The target was a bacterial protein containing a DUF4261 domain, and the sequence used may represent only one domain of it.

Target sequence: PVFNWIWFGLYRTEKGISGYTYGMECFGKDELEIIDADAQPSDVRDFLSSLASYVLEYDVTLHDGETIGFSADEKHSIVRSQGVALPDRMTLKISYGIS

Starting design, a 68-residue minibinder: MELLFQMVVLYDKNSDVKITDEQIQEKIKEIKEIFGEDVKIKHKREGRFAYIYILLDKDEEFDEELFN

Structure prediction before any mutation:
Amino acid sequence: PVFNWIWFGLYRTEKGISGYTYGMECFGKDELEIIDADAQPSDVRDFLSSLASYVLEYDVTLHDGETIGFSADEKHSIVRSQGVALPDRMTLKISYGIS
Amino acid sequence: MELLFQMVVLYDKNSDVKITDEQIQEKIKEIKEIFGEDVKIKHKREGRFAYIYILLDKDEEFDEELFN
Repeated sequence: PVFNWIWFGLYRTEKGISGYTYGMECFGKDELEIIDADAQPSDVRDFLSSLASYVLEYDVTLHDGETIGFSADEKHSIVRSQGVALPDRMTLKISYGIS
Repeated sequence: MELLFQMVVLYDKNSDVKITDEQIQEKIKEIKEIFGEDVKIKHKREGRFAYIYILLDKDEEFDEELFN
């Protein structure tokens, strides 16, 4: 069997909590990023890891311009653009912690 | 300000193959080589995923949050 490890990084900036994945591309998926969320680090961690797990478990493809929601009151826009933590590739920026 | 690492193992969406305890310990060893032997690490399994949490000593509130 072949195992691929996915790294999750969280970091604090002047504007908030950012996070990224590293390893999703091994499964044919774009890396995910959350940029400068107005939220607790643990909330960003939980959301990012849950979204990544969902994408991998169900073989989901997220598209630039889509909006995803896990409940009636939760909507997250998706923008594909140059990575912030991963500037050498395009990543999906998922809105979280509205600012 | 802390860097948090979680590692998720995904082999094949149709496979029951689990990451072994030996593989988890090998990865923990690699993590300690990167961050130092005194780094706080916890791990758990959930479904087909294994999670390794890497915590820094300087933010005890953050560490507590991550382990609960």

The site on the target ran from an N-terminal loop (Val2 to Trp5) along a strand (Ile6 to Arg12) and took in helical residues including Phe27, Pro41, Arg45, Ser53 and Glu57. All structures and outcomes were computed, and none was measured in the laboratory. Each variant was made from, and compared with, the best design so far, called the working design. Residues below belong to the binder unless assigned to the target.

The binder bearing L3I+Y11E was predicted to engage the target about as tightly as the starting design, which was retained. On the binder's first strand, Ile3 exchanged glancing contacts for a backbone hydrogen bond to target Leu10, and Glu11 added one to target Val2, which Tyr11 had already touched. Such bonds do not require a particular side chain, and here they brought no evident advantage.

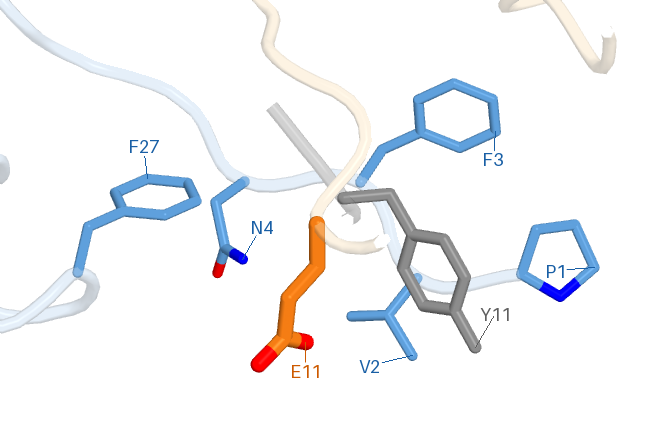
Y11E near target Val2, Phe3 and Asn4, with the old side chain gray, the new one orange and target residues blue. Throughout, dashed lines are the polar contacts of just the one model drawn; some don't hold up in repeat predictions, and the text doesn't count them.

V17L seemed to leave computed affinity intact and was not kept. Loop residue Val17 had no stable partner, whereas the longer leucine reached target Pro1. The binder shifted, gaining contacts at target Tyr11 and Arg12 but losing a hydrogen bond from Glu65 to target Ser42, changes that may have offset each other.

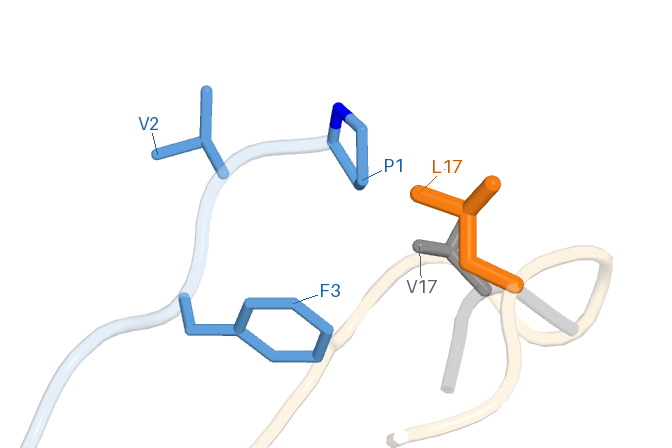
V17L with target Pro1, Val2 and Phe3.

When F5Q+V8L was tried, modelled binding rose, and this became the working design. Phe5 had rested against target Trp7, while Gln5 paired its backbone with target Phe8, originally the partner of Gln6. Position 8 moved from target Ile6 and Phe8 to target Phe3, Asn4 and Trp5, suggesting that the first strand had slipped in register. Phe35 also met target Trp7, and the binder's C-terminal loop lost contacts. Neither replacement could be credited alone.

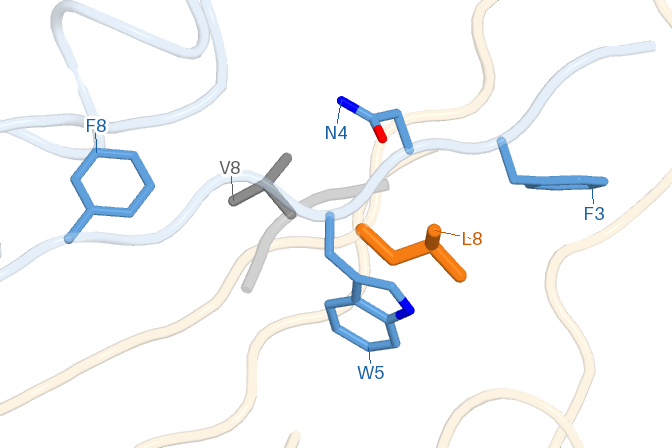
V8L with target Phe3, Asn4, Trp5 and Phe8.

Once F35W+Y51H was introduced, the binder was expected to bind more loosely, and the pair was dropped. In the first helix, Trp35 lost the contact that Phe35 had made with target Trp7. In the third strand, the shorter His51 did not reproduce the hydrogen bond from Tyr51 to target Ser53. Either loss could have contributed.

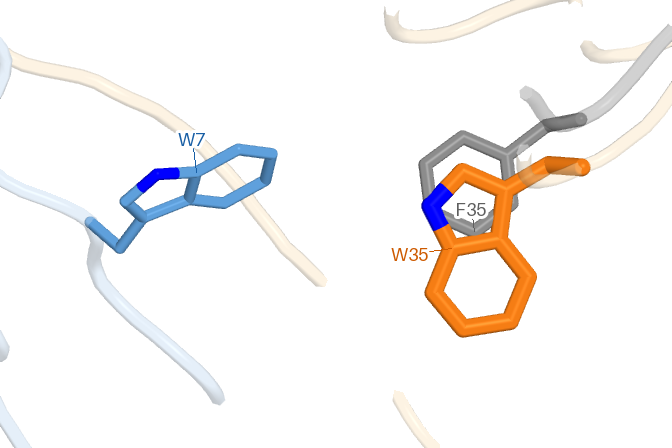
F35W with target Trp7.

The variant carrying M1L+K18Y engaged the target less tightly than the working design in the prediction and was set aside. The N-terminal residue moved from target Pro41 to target Tyr11, while loop position 18 only grazed target Phe3 with either side chain. Backbone bonds to target Leu10 and Arg12 appeared, so the contacts did not readily explain the decline.

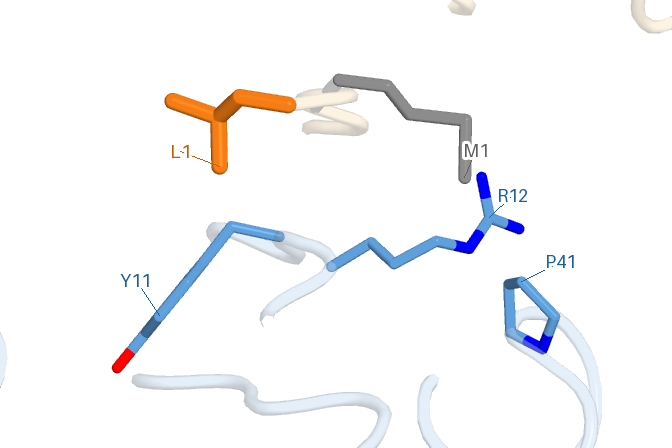
M1L with target Tyr11, Arg12 and Pro41.

D12E+K27R+F49M appeared to diminish predicted affinity and was discarded. In a shifted pose, loop position 12 moved from target Pro1 to target Phe3, and Arg27 stayed against target Trp5 as lysine had. On the third strand, Met49 kept target Ser53 but lacked the contact of Phe49 with target Glu57. Losing the broad ring may have mattered, despite a new salt bridge from Glu2 to target Arg12.

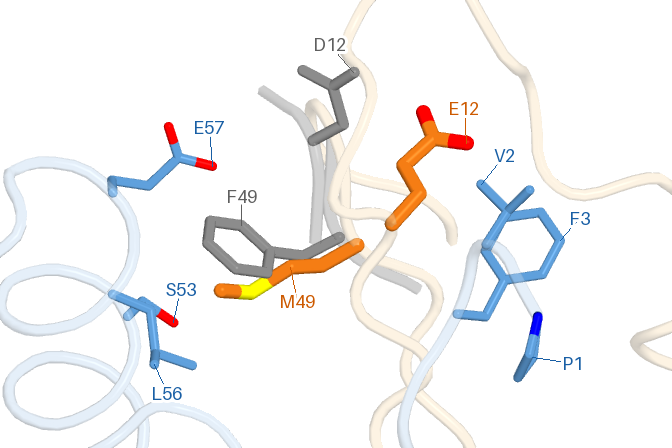
F49M and D12E with target Pro1, Phe3, Ser53 and Glu57.

With Q6M alone, binding rose according to the model, and the replacement was carried forward. Gln6 had touched target Trp5 and Trp7, whereas Met6 lay along target Trp7, Phe8 and Gly9. A flexible, nonpolar side chain plausibly suited this aromatic stretch better than an amide. The binder repositioned, with Glu2 and Leu4 forming backbone bonds to target Arg12 and Leu10, respectively, while Ile19, Phe35 and Tyr51 lost their steady contacts.

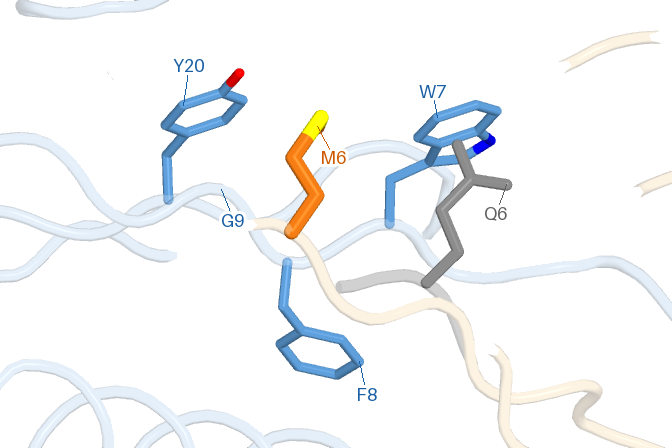
Q6M with target Trp7, Phe8 and Gly9, the old binder superimposed on the new pose.

After L10K+Y51F was introduced, the modelled binder held the target more loosely, leaving the working design unchanged. On the first strand, Lys10 kept the contacts of leucine with target Phe3 and Trp5 but not target Asn4, and Phe51 merely brushed target Ser53. Tyr11 and Lys13 lost backbone bonds to the target's N-terminal loop, suggesting that this end of the pairing had frayed.

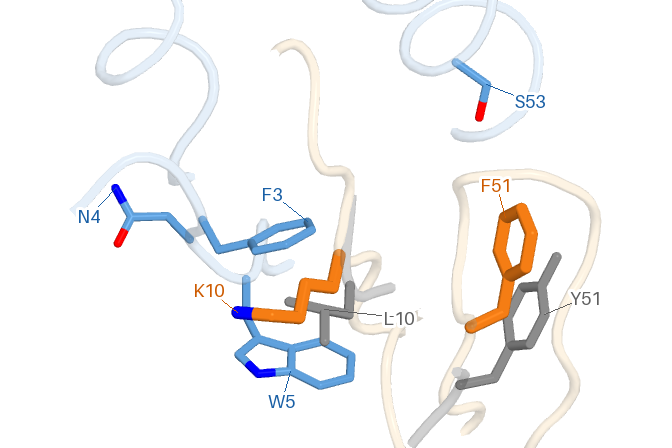
L10K and Y51F with target Phe3, Asn4, Trp5 and Ser53.

The binder bearing L10K+Y51F+E61D was predicted to engage less tightly than the working design and was not retained. Lys10 again lost target Asn4, and neither position 51 nor loop position 61 had a lasting partner before or after. New contacts from Phe62 and Leu66 to target Pro41 and Ser42 apparently did not compensate.

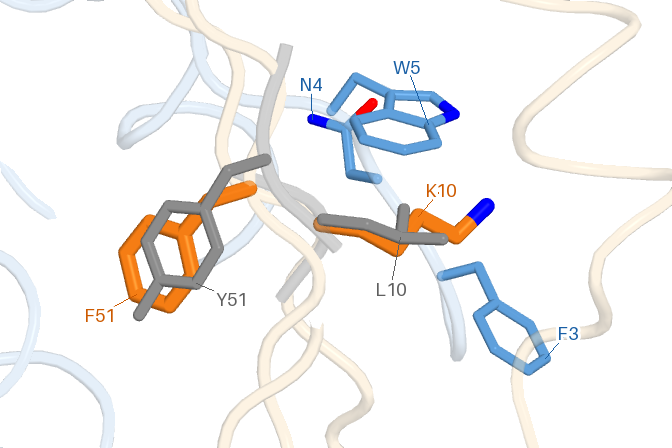
L10K and Y51F with target Phe3, Asn4 and Trp5.

F35W+E65D seemed to diminish computed affinity sharply and was rejected. Trp35 sat against target Trp7, which Phe35 had only skimmed, and loop position 65 stayed out of the interface. The contacts did not account for the loss, although the bulkier indole might have disturbed the binder's own packing.

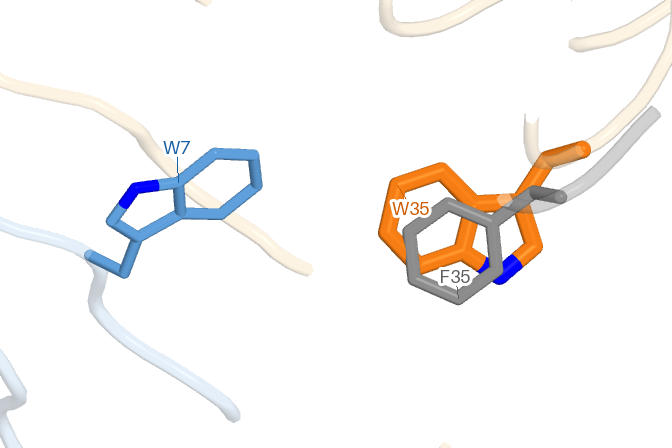
F35W with target Trp7.

When I31A+F35W was tried, modelled binding dropped steeply, and the working design stood. In the first helix, Ala31 gave up the faint contact of isoleucine with target Trp7, while Trp35 again met that ring. Lys13 lost its backbone bond to target Val2. All three variants containing Trp35 had fared worse, which implicated it without isolating it.

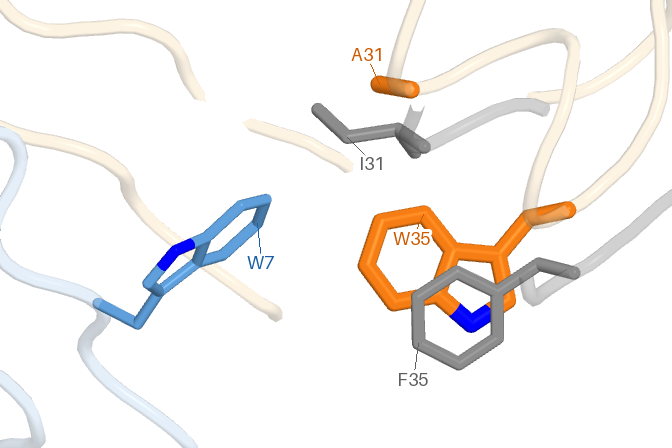
F35W and I31A with target Trp7.

Once L10K+D12V+K58D was in place, the binder was expected to bind more tightly, and all three replacements were kept. Lys10 covered less of the target loop than leucine had, but retained target Trp5 and hydrogen-bonded to the backbone of target Phe3. Asp12 had touched target Phe3, whereas Val12 only grazed target Val2, and loop position 58 remained uninvolved. Tyr11 lost several interactions. Because L10K had also appeared in two weaker variants, any benefit from it probably depended on the accompanying replacements.

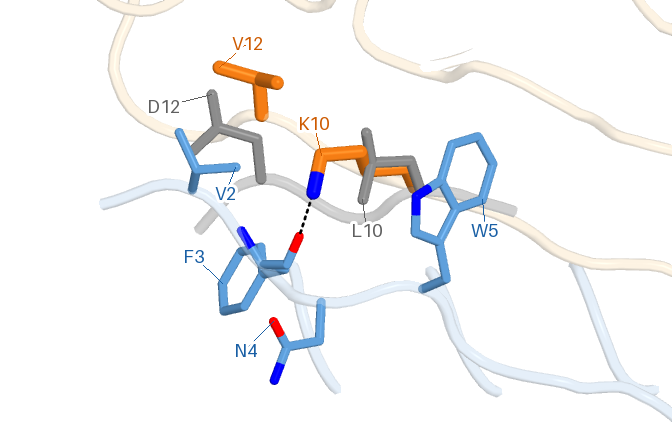
L10K and D12V with target Val2, Phe3, Asn4 and Trp5.

The variant carrying Q5F+M6Q, which restored two starting residues, was predicted to engage far less tightly than the working design and was abandoned. Phe5 preserved the backbone bond to target Leu10, but its ring could not replace the hydrogen bond from Gln5 to target Arg45. Met7 and Tyr53 also lost hold of that arginine. Gln6 kept target Trp7 but lost target Gly9, consistent with the earlier preference for methionine, though the two effects were not separated.

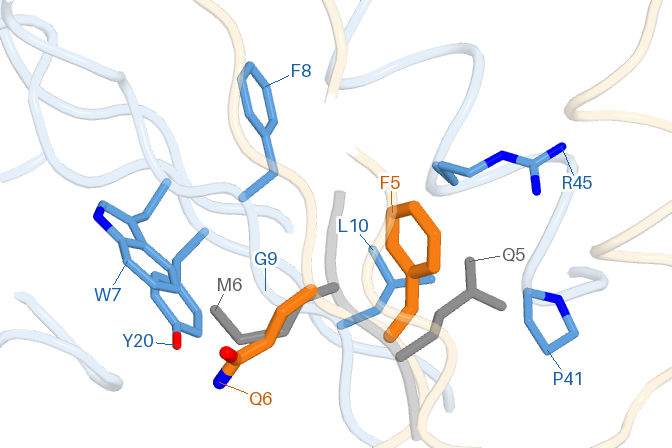
Q5F and M6Q with target Trp7, Gly9, Leu10 and Arg45.

I31A+E33K seemed to enhance computed affinity and entered the working design. Ala31 lost a marginal contact with target Trp7, and position 33 had no stable partner with either charge. Their helix neighbours Lys27, Ile34 and Phe35, however, all settled against target Trp7. The smaller alanine may have made room for this, although the charge reversal could also have contributed. The result pointed further toward Trp35 as the liability in I31A+F35W.

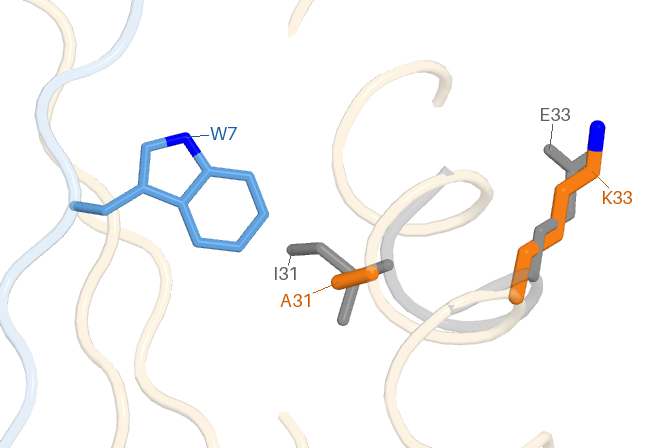
I31A and E33K with target Trp7.

With K27M, binding fell markedly according to the model, so lysine was retained. Lys27 had spanned target Trp5 and Trp7, but Met27 reached only the former. Ile52 lost its contact with target Trp5, while Glu30 gained one. Lysine can lay its aliphatic stem along an indole and offer its charge to an aromatic face, a combination that neutral methionine presumably could not match.

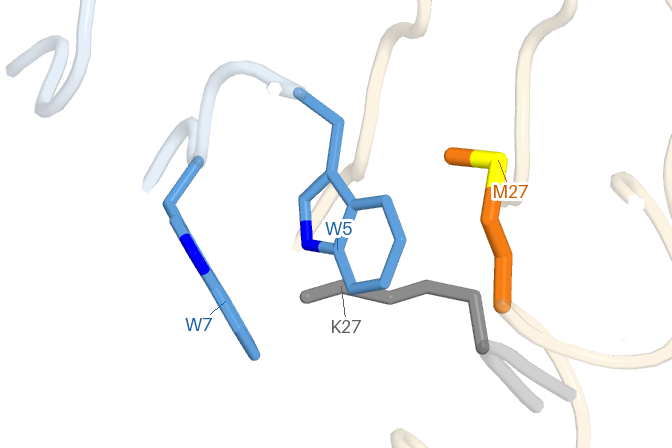
K27M with target Trp5 and Trp7.

After L4W+I34Y+Y53W was introduced, the modelled binder held the target much more loosely, and the variant was discarded. Trp4 kept the backbone bond to target Leu10 but lost target Tyr11, and nearby Glu2 lost both its backbone bond and its salt bridge to target Arg12, perhaps through crowding. Glu60 paired with that arginine instead. Tyr34 lacked the contact of isoleucine with target Trp7, while Trp53 stayed on target Arg45 as tyrosine had.

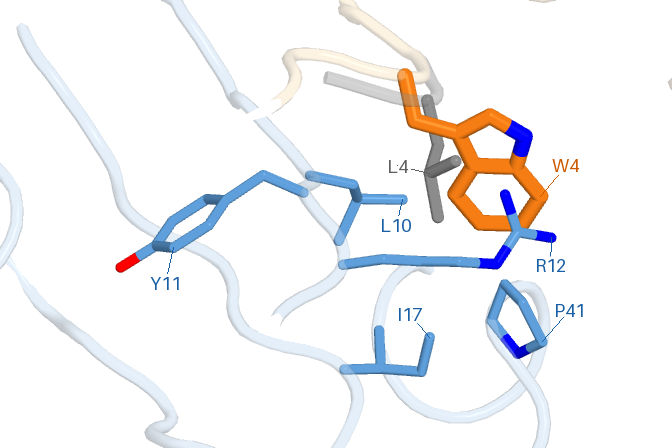
L4W with target Leu10, Tyr11, Arg12 and Pro41.

The best design overall carried F5Q+Q6M+V8L+L10K+D12V+I31A+E33K+K58D. It was predicted to bind far better than the starting design, with a confidently modelled interface.

Final sequence: MELLQMMLVKYVKNSDVKITDEQIQEKIKEAKKIFGEDVKIKHKREGRFAYIYILLDDDEEFDEELFN

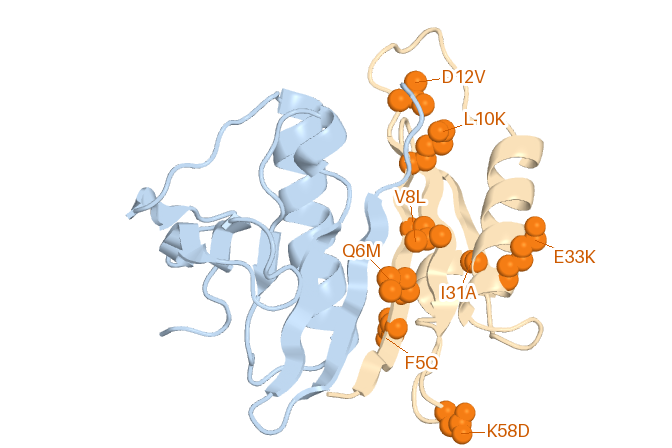
The final complex, with the target pale blue, the binder pale orange and side chains that differ from the start as orange spheres.

Taken together, the predictions favored a binder strand paired along the target strand from Ile6 to Arg12, through the backbones of binder positions 2, 4, 5, 7 and 9. Polar side chains suited the target's arginines, with acidic Glu2 at target Arg12 and the amide of Gln5 at target Arg45. Nonpolar Leu4, Met6, Met7, Leu8 and Val9 covered the largely aromatic surface, and Lys10 bonded to the target loop. Target Trp5 and Trp7 were enclosed by residues including Lys27, Ile34, Phe35 and Ile52, with a small residue at position 31, while aromatic Tyr11, Phe49 and Tyr53 met the target's helices. Single replacements gave the clearest support to methionine at position 6 and lysine at position 27, over glutamine and methionine, respectively. On the less direct evidence of combined replacements, the predictions disfavored tryptophan at position 35, larger aromatic residues at positions 4, 5 and 34, and the removal of Tyr51.